# A nanobody against a DUF1508 domain

A lysine reaches out from a strand of our target, offering a partner both a positive charge and a long hydrocarbon stem. The target is a DUF1508 domain-containing protein from Rhodobacterales, and our binder is a nanobody. Every structure and outcome here comes from computer prediction, with no laboratory measurement behind it.

Target sequence: MTKTPIYKFRLGLITATIWENDNFYSVDMTRSYKNSEGQWQNTTSYSHADLLNLAKCAERAENWIARKSNVS

Starting nanobody: QVKLEESGGGLVQAGGSLRLSCAASGRIDSTDWMGWFRQTPGKERELVAAIFLSDGFTHYADSVKGRFTISRDNAKSTVYLQMNSLKPEDTAVYYCAAFDREEMKWYWGPGTQVTVSS

A model of the two together, with the target as the first chain:
């Protein structure tokens, strides 16, 4: 299975990445944080403050995929 | 379209290091991602690492996380893959790749062989 990233966007600390698979799209959503060594890391643990941005990322990703399917 | 020129492959002992380079030229204005894929005989090509060129956001395959580092030099339109703590399982043909957002298409380099001996 060849899985490639094709689009990403960010709302606050939440980054959504859209992946193209052989015959479907999939979406990762992660929260960014900085570890004790000053390096940016990602987690799938979300705080209360991030939940609305997570929901908005899901809606925007769905809209992007829908538009891609209609425009092509 | 984007043109990719890669270098840095070769033979190395387990535990060693290599650095791959890939220079992009041609149509680079619409290139959003660059990265490295690898393929072993009988298996599908798999993503190793990718970097989003505008902000440096990175993704790594679980099997290389902590050992490999992708980086970019936007002034030279070049990406690098620093491969440390190499294992025999890392032996593969490594392909530089770039994604053009206007054509919605990944473009591939010719590939470079990396061989890790025990």
């Amino acid at each position: 299975m060849t899985k490639t990233p094709i689009y990403k966007f960010r709302l606050g600390l939440i980054t959504a990445t859209i992946w193209e698979n052989d015959n479907f799209y999939s979406v990762d959503m992660t929260r960014s944080y900085k570890n004790s060594e000053g390096q940016w890391q990602n987690t799938t643990s979300y705080s209360h403050a991030d939940l609305l941005n997570l929901a908005k990322c899901a809606e925007r990703a769905e809209n992007w995929i829908a538009r891609k399917s209609n425009v092509s | 379209q984007v043109k990719l020129e890669e270098s840095g492959g070769g033979l190395v002992q387990a535990g060693g290091s290599l650095r791959l380079s890939c220079a992009a030229s041609g149509r680079i204005d619409s290139t959003d991602w660059m990265g490295w894929f690898r393929q072993t005989p009988g298996k599908e090509r798999e993503l190793v690492a990718a970097i989003f060129l505008s902000d440096g956001f990175t993704h790594y395959a679980d099997s290389v996380k902590g050992r490999f580092t992708i980086s970019r030099d936007n002034a030279k339109s070049t990406v690098y893959l620093q491969m440390n703590s190499l294992k025999p399982e890392d032996t593969a043909v490594y392909y530089c790749a770039a994604f053009d957002r206007e054509e919605m298409k990944w473009y591939w380099g010719p590939g470079t062989q990396v061989t890790v001996s025990s």

Numbering runs sequentially along each chain, without an antibody scheme. Our lysine is the target's K8, modelled against the binder's F52, D55 and F57. Each round makes replacements in the incumbent, the best binder so far, and is judged against it.

## Round 1: W to Y at position 33

The predicted effect is strongly negative. In CDR1, W33 rests against the target's P5, I6, K8 and T17, whereas the variant cannot be placed reliably. Tyrosine's smaller ring may cover too little of this surface.

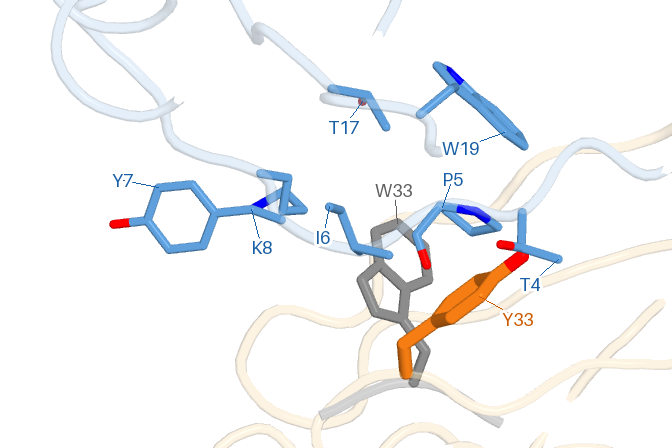
W to Y at position 33, overlaid on the earlier pose near P5, I6, K8 and T17, with the old side chain gray, the new orange and target residues blue. These views use one predicted model apiece and draw its polar contacts as dashes; the text counts only contacts that most of the models share.

## Round 2: D to S at position 29, F to I at 57, W to H at 106

This combination is predicted to be highly deleterious. D29 in CDR1 has no lasting contact, F57 in CDR2 lies against target K8 and T15, and W106 in CDR3 packs and hydrogen-bonds with target T4 and P5. The new pose is uncertain, and we cannot single out a cause.

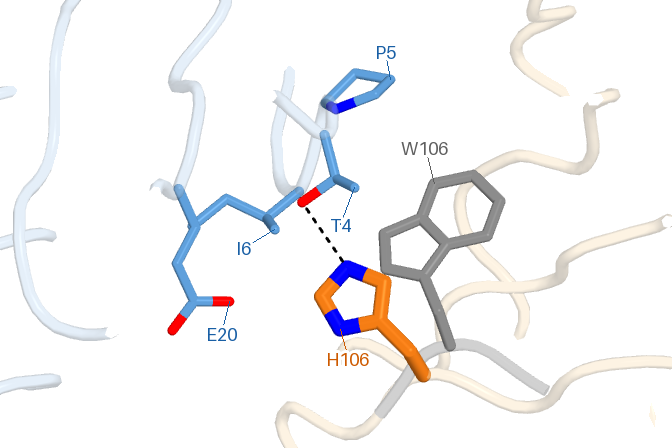
W to H at position 106, with target T4, P5 and I6.

## Round 3: D to Y at position 55, F to H at 99, W to F at 106

These replacements are predicted to impair binding severely, and no dependable pose emerges. They remove CDR2's salt bridge to target K8, put a polar ring where CDR3 meets target I6, and strip position 106 of its side-chain hydrogen-bond donor. Any of these could matter.

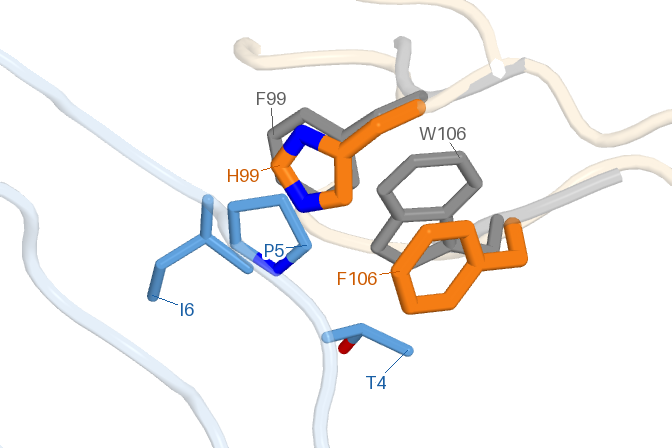
W to F at position 106 and F to H at 99, overlaid on the earlier pose near target T4, P5 and I6.

## Round 4: F to I at position 57, M to L at 104, W to H at 106

This variant is predicted to bind far more weakly. M104 in CDR3 nestles against the target's I6 and helical W64 and K68. Branched leucine might fit less well, but accompanying changes and an unresolved pose leave that open.

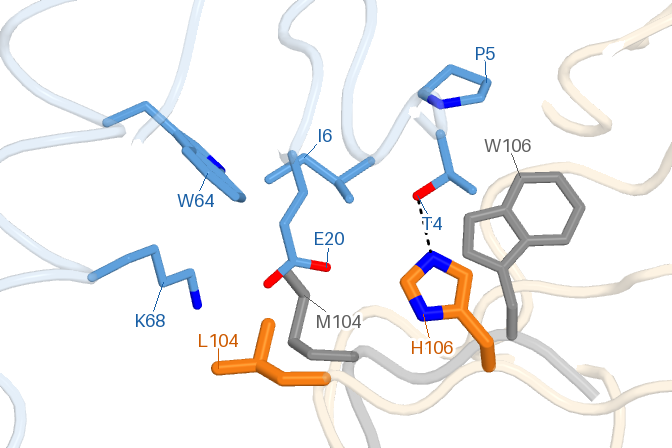
W to H at position 106 and M to L at 104, with target T4, P5, I6, W64 and K68.

## Round 5: I to T at position 28, M to E at 34, M to R at 104

Here the predicted effect is negative, with no trustworthy pose. Neither CDR1 residue contacts the target steadily, though position 34 usually faces a nanobody's core, where charge is costly. Arginine at 104 might also repel target K68.

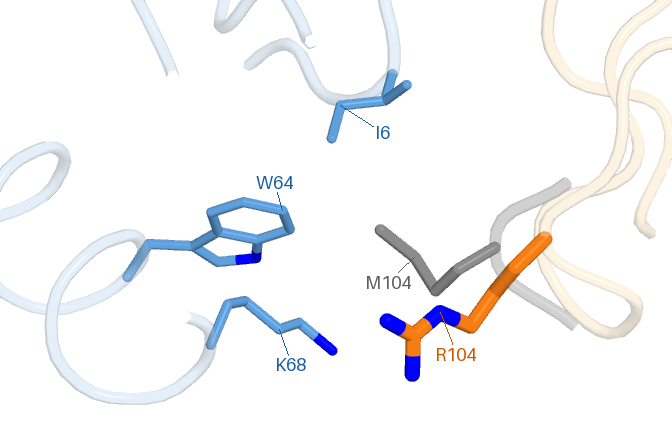
M to R at position 104, with target I6, W64 and K68.

## Round 6: A to F at position 50

The replacement is predicted to be very damaging. A50 in CDR2 only grazes target P5, and the variant finds no convincing placement. Perhaps there is simply no room for a ring.

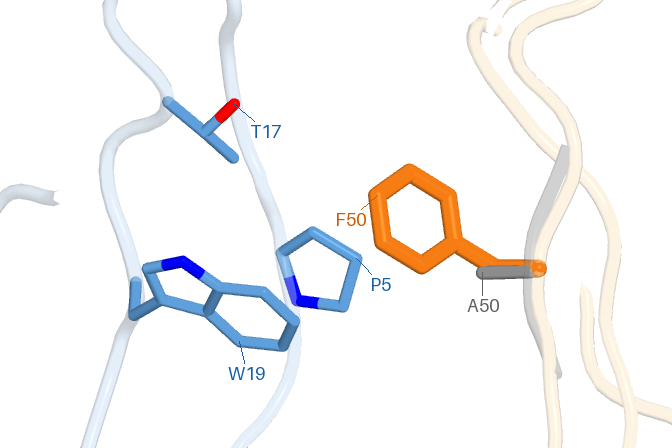
A to F at position 50, overlaid on the earlier pose near target P5, T17 and W19.

## Round 7: F to Y at positions 52, 57 and 99

Together these are predicted to impair binding. The original rings meet target K8, T15 and I6. Added hydroxyls may be awkward to bury, but the new pose is too uncertain to tell.

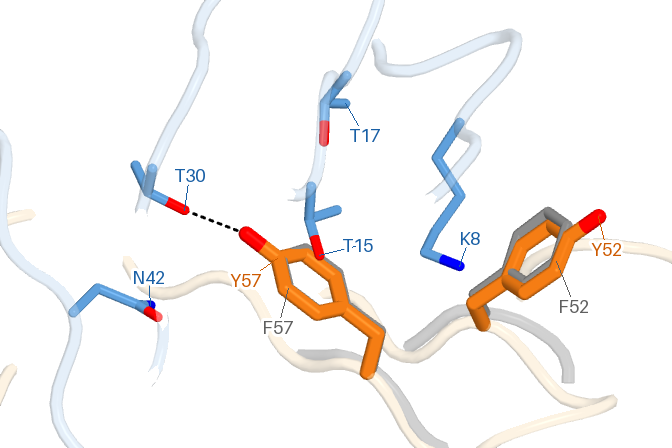
F to Y at positions 57 and 52, with target K8, T15 and T17.

## Round 8: F to W at position 52

The replacement is predicted to be beneficial. In CDR2, F52 touches target K8, and W52 keeps that contact while reaching target Y7. The broader ring plausibly covers more of the strand. We carry W52 forward in a new incumbent.

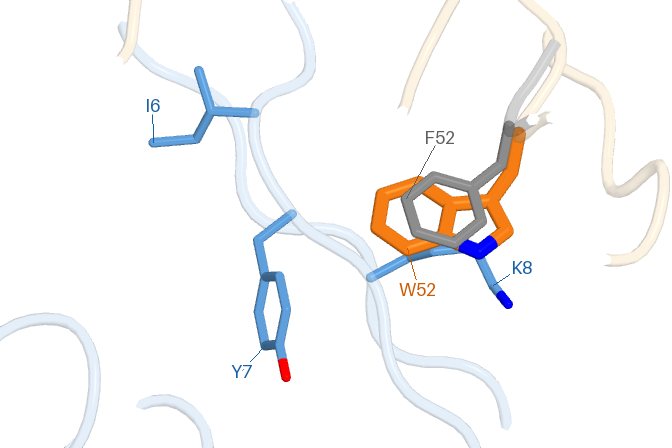
F to W at position 52, with target I6, Y7 and K8.

## Round 9: W to H at position 106

On its own, this is predicted to be neutral. Histidine gives up tryptophan's packing and backbone hydrogen bond at target P5, keeps touching T4, and hydrogen-bonds to it. The binder's W33 takes over the P5 bond and meets T4, leaving target I6, K8 and T17, while W52 gains P5. These exchanges seem to balance, and the incumbent stays.

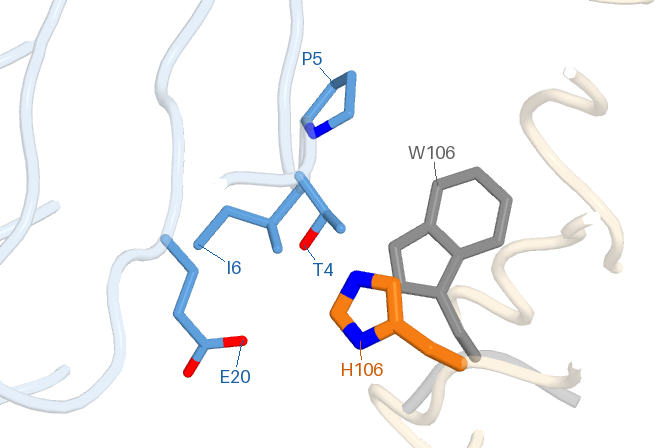
W to H at position 106, with target T4, P5 and I6.

## Round 10: F to I at position 57

The predicted effect is sharply negative. The ring against target K8 and T15 is gone, and no reliable pose remains. This replacement, rather than the tolerated histidine, may explain much of rounds 2 and 4.

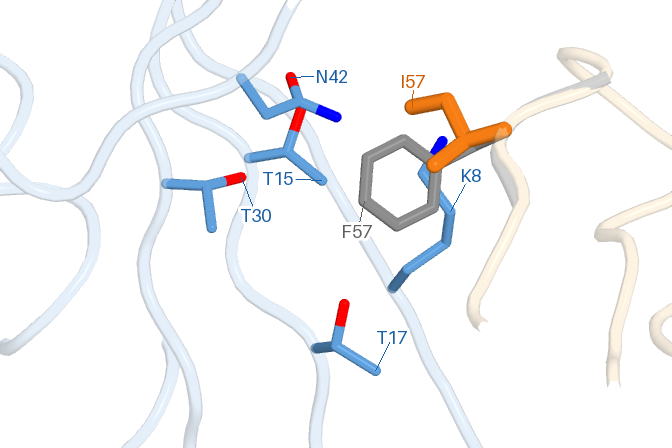
F to I at position 57, overlaid on the earlier pose near target K8 and T15.

## Round 11: D to S at position 100, R to T at 101, W to H at 106

This CDR3 variant is predicted to bind much more tightly. Position 100 has no persistent contact before or after. R101 has none either, but T101 hydrogen-bonds to the target's I6 backbone and touches Y7. H106 bonds to target T4 and joins framework F37 and E44 against target M1, while W33 shifts to the P5 backbone, again leaving I6, K8 and T17.

Since histidine alone is neutral, T101 is a plausible contributor, though nothing isolates it. All three replacements enter the incumbent.

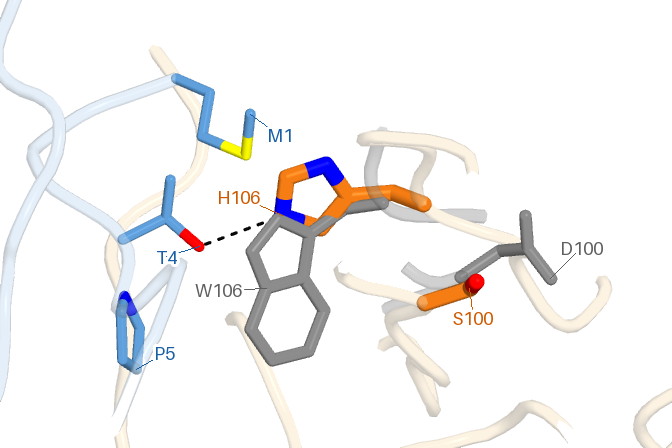
W to H at position 106 and D to S at 100, with target M1, T4 and P5.

## Round 12: W to V at position 33, H to F at 59, H to L at 106

The set is predicted to be severely damaging, leaving the pose undetermined. Valine and leucine cannot make the side-chain hydrogen bonds to target P5 and T4. In CDR2, H59 also yields its place against target P5, T17 and W19 to a nonpolar ring.

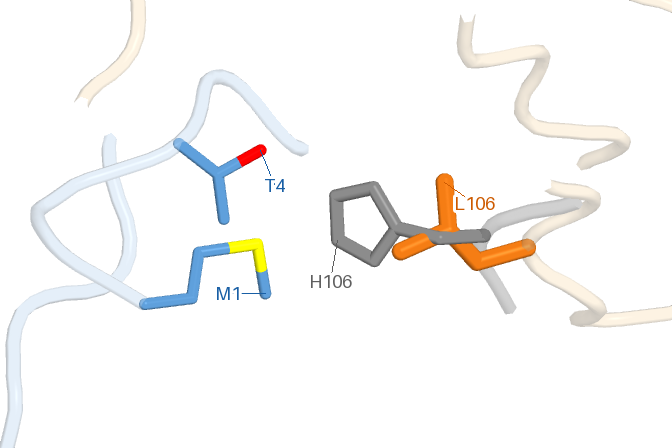
H to L at position 106, overlaid on the earlier pose near target M1 and T4.

## Round 13: F to L at position 99

Leucine is predicted to be strongly deleterious, although it still touches target I6. Elsewhere, F37 slides from target M1 to T2 and T4, R45 loses its backbone pairing with target T2, and H59 leaves target P5. The ring may help seat the whole interface.

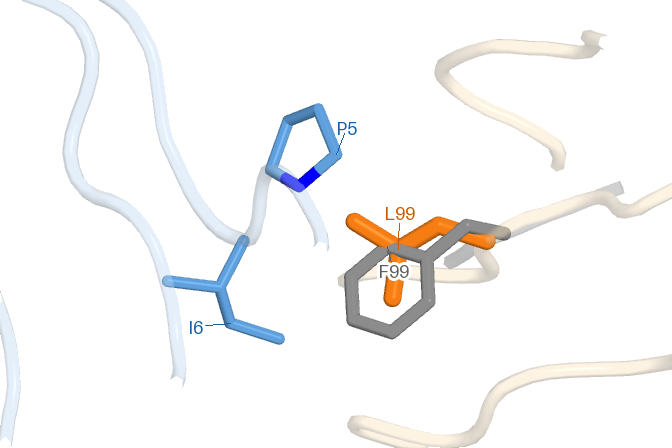
F to L at position 99, with target P5 and I6.

## Round 14: F to L at position 57

We see a negative predicted effect. F57 now spans target K8, T15 and N42, whereas leucine keeps only K8, and H59 loses target P5. Hydrophobicity without the ring's reach seems insufficient.

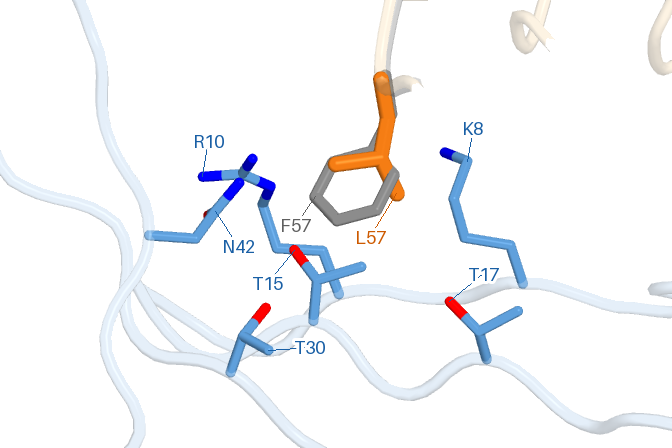
F to L at position 57, with target K8, T15 and N42.

## Round 15: F to Y at position 57, F to L at 99, T to N at 101

The combination is predicted to impair binding greatly. Y57 trades packing against target N42 for hydrogen bonds to T30 and N42. N101 keeps the target I6 backbone bond but loses Y7. L99 still meets I6, while F37 and H106 leave target M1 and R45's backbone pairing goes. Leucine alone is already very costly, so tyrosine and asparagine remain hard to judge.

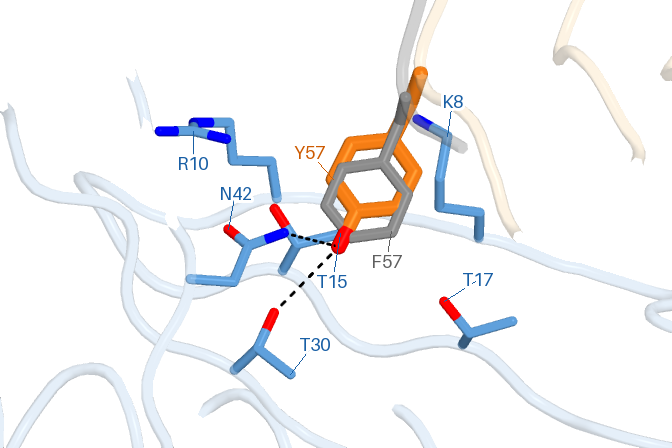
F to Y at position 57, with target K8, T15, T30 and N42.

## Round 16: W to M at position 33, D to E at 55, H to Y at 59

The predicted effect is heavily negative, with no credible pose. Methionine cannot replace W33's hydrogen bond to target P5. Glutamate lengthens the acid facing target K8, and tyrosine may crowd target T17 and W19.

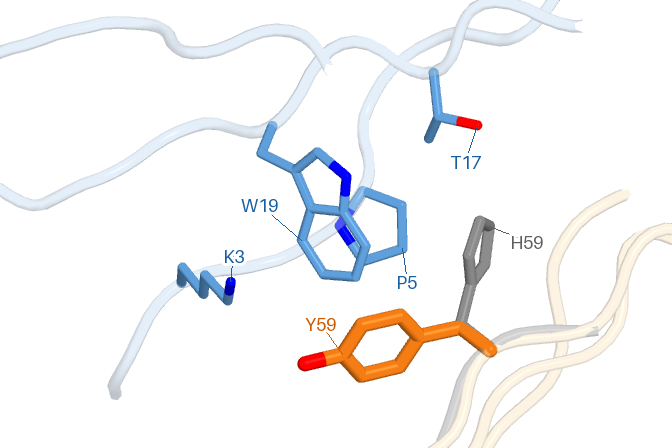
H to Y at position 59, overlaid on the earlier pose near target P5, T17 and W19.

## Round 17: W to R at position 33, F to P at 99, H to Y at 106

Far weaker binding is predicted, and placement is again unreliable. The rings against target P5 and I6 disappear, proline constrains CDR3, and a larger ring faces target M1 and T4. Their effects cannot be separated.

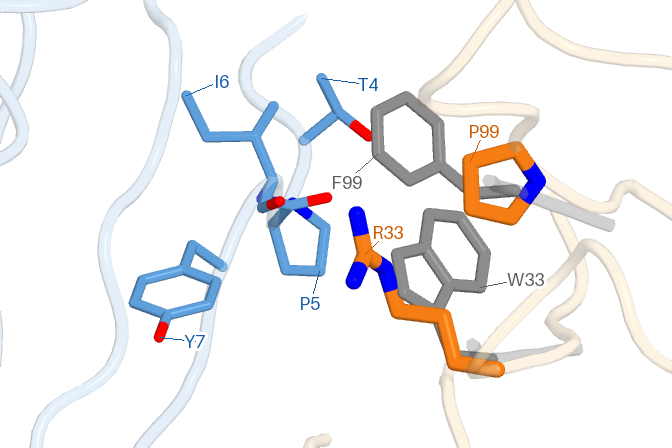
W to R at position 33 and F to P at 99, overlaid on the earlier pose near target P5, I6 and Y7.

## Round 18: F to I at position 57

Isoleucine is predicted to be deleterious, though less so than in round 10. Like leucine, it keeps target K8 but loses T15 and N42, while H59 leaves target P5. The missing ring again seems the likely cause.

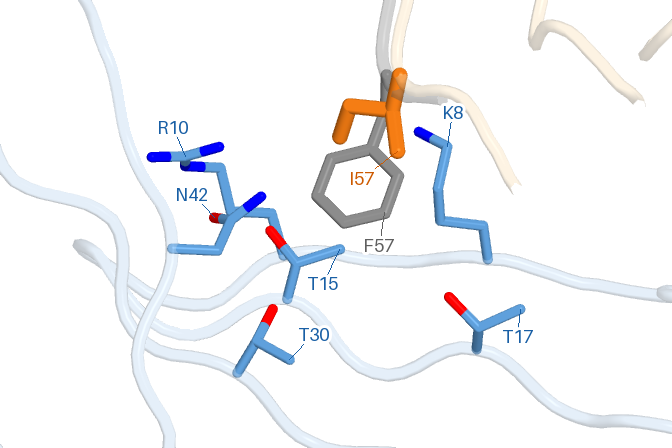
F to I at position 57, with target K8, T15 and N42.

## What the predictions favor

The best design comes from round 11, carries W52, S100, T101 and H106, and is predicted to bind far more tightly than the start.

Final nanobody: QVKLEESGGGLVQAGGSLRLSCAASGRIDSTDWMGWFRQTPGKERELVAAIWLSDGFTHYADSVKGRFTISRDNAKSTVYLQMNSLKPEDTAVYYCAAFSTEEMKHYWGPGTQVTVSS

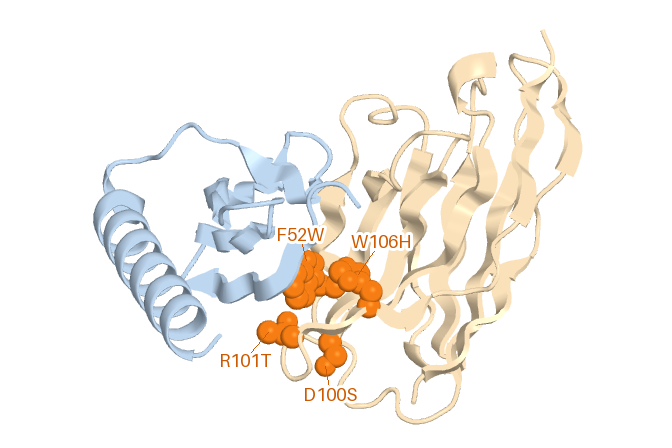
The final complex, with the target pale blue, the binder pale orange and side chains differing from the start as orange spheres.

The predictions favor aromatic cover along the target's first strand: W33 at P5, F99 at I6, W52 at Y7 and K8, and F57 reaching from K8 to T15 and N42. Small polar T101 bonds to the target's I6 backbone, and H106 to its T4, although histidine alone offers no predicted gain.

The acidic D55, hydrophobic M104 and ring-bearing H59 also hold modelled contacts, but are never varied alone. The binder's framework holds the target's N-terminal tail through F37, E44 and R45.

The predictions argue against bulk at position 50, tyrosine at 33, and aliphatic substitutes for the rings at 57 and 99.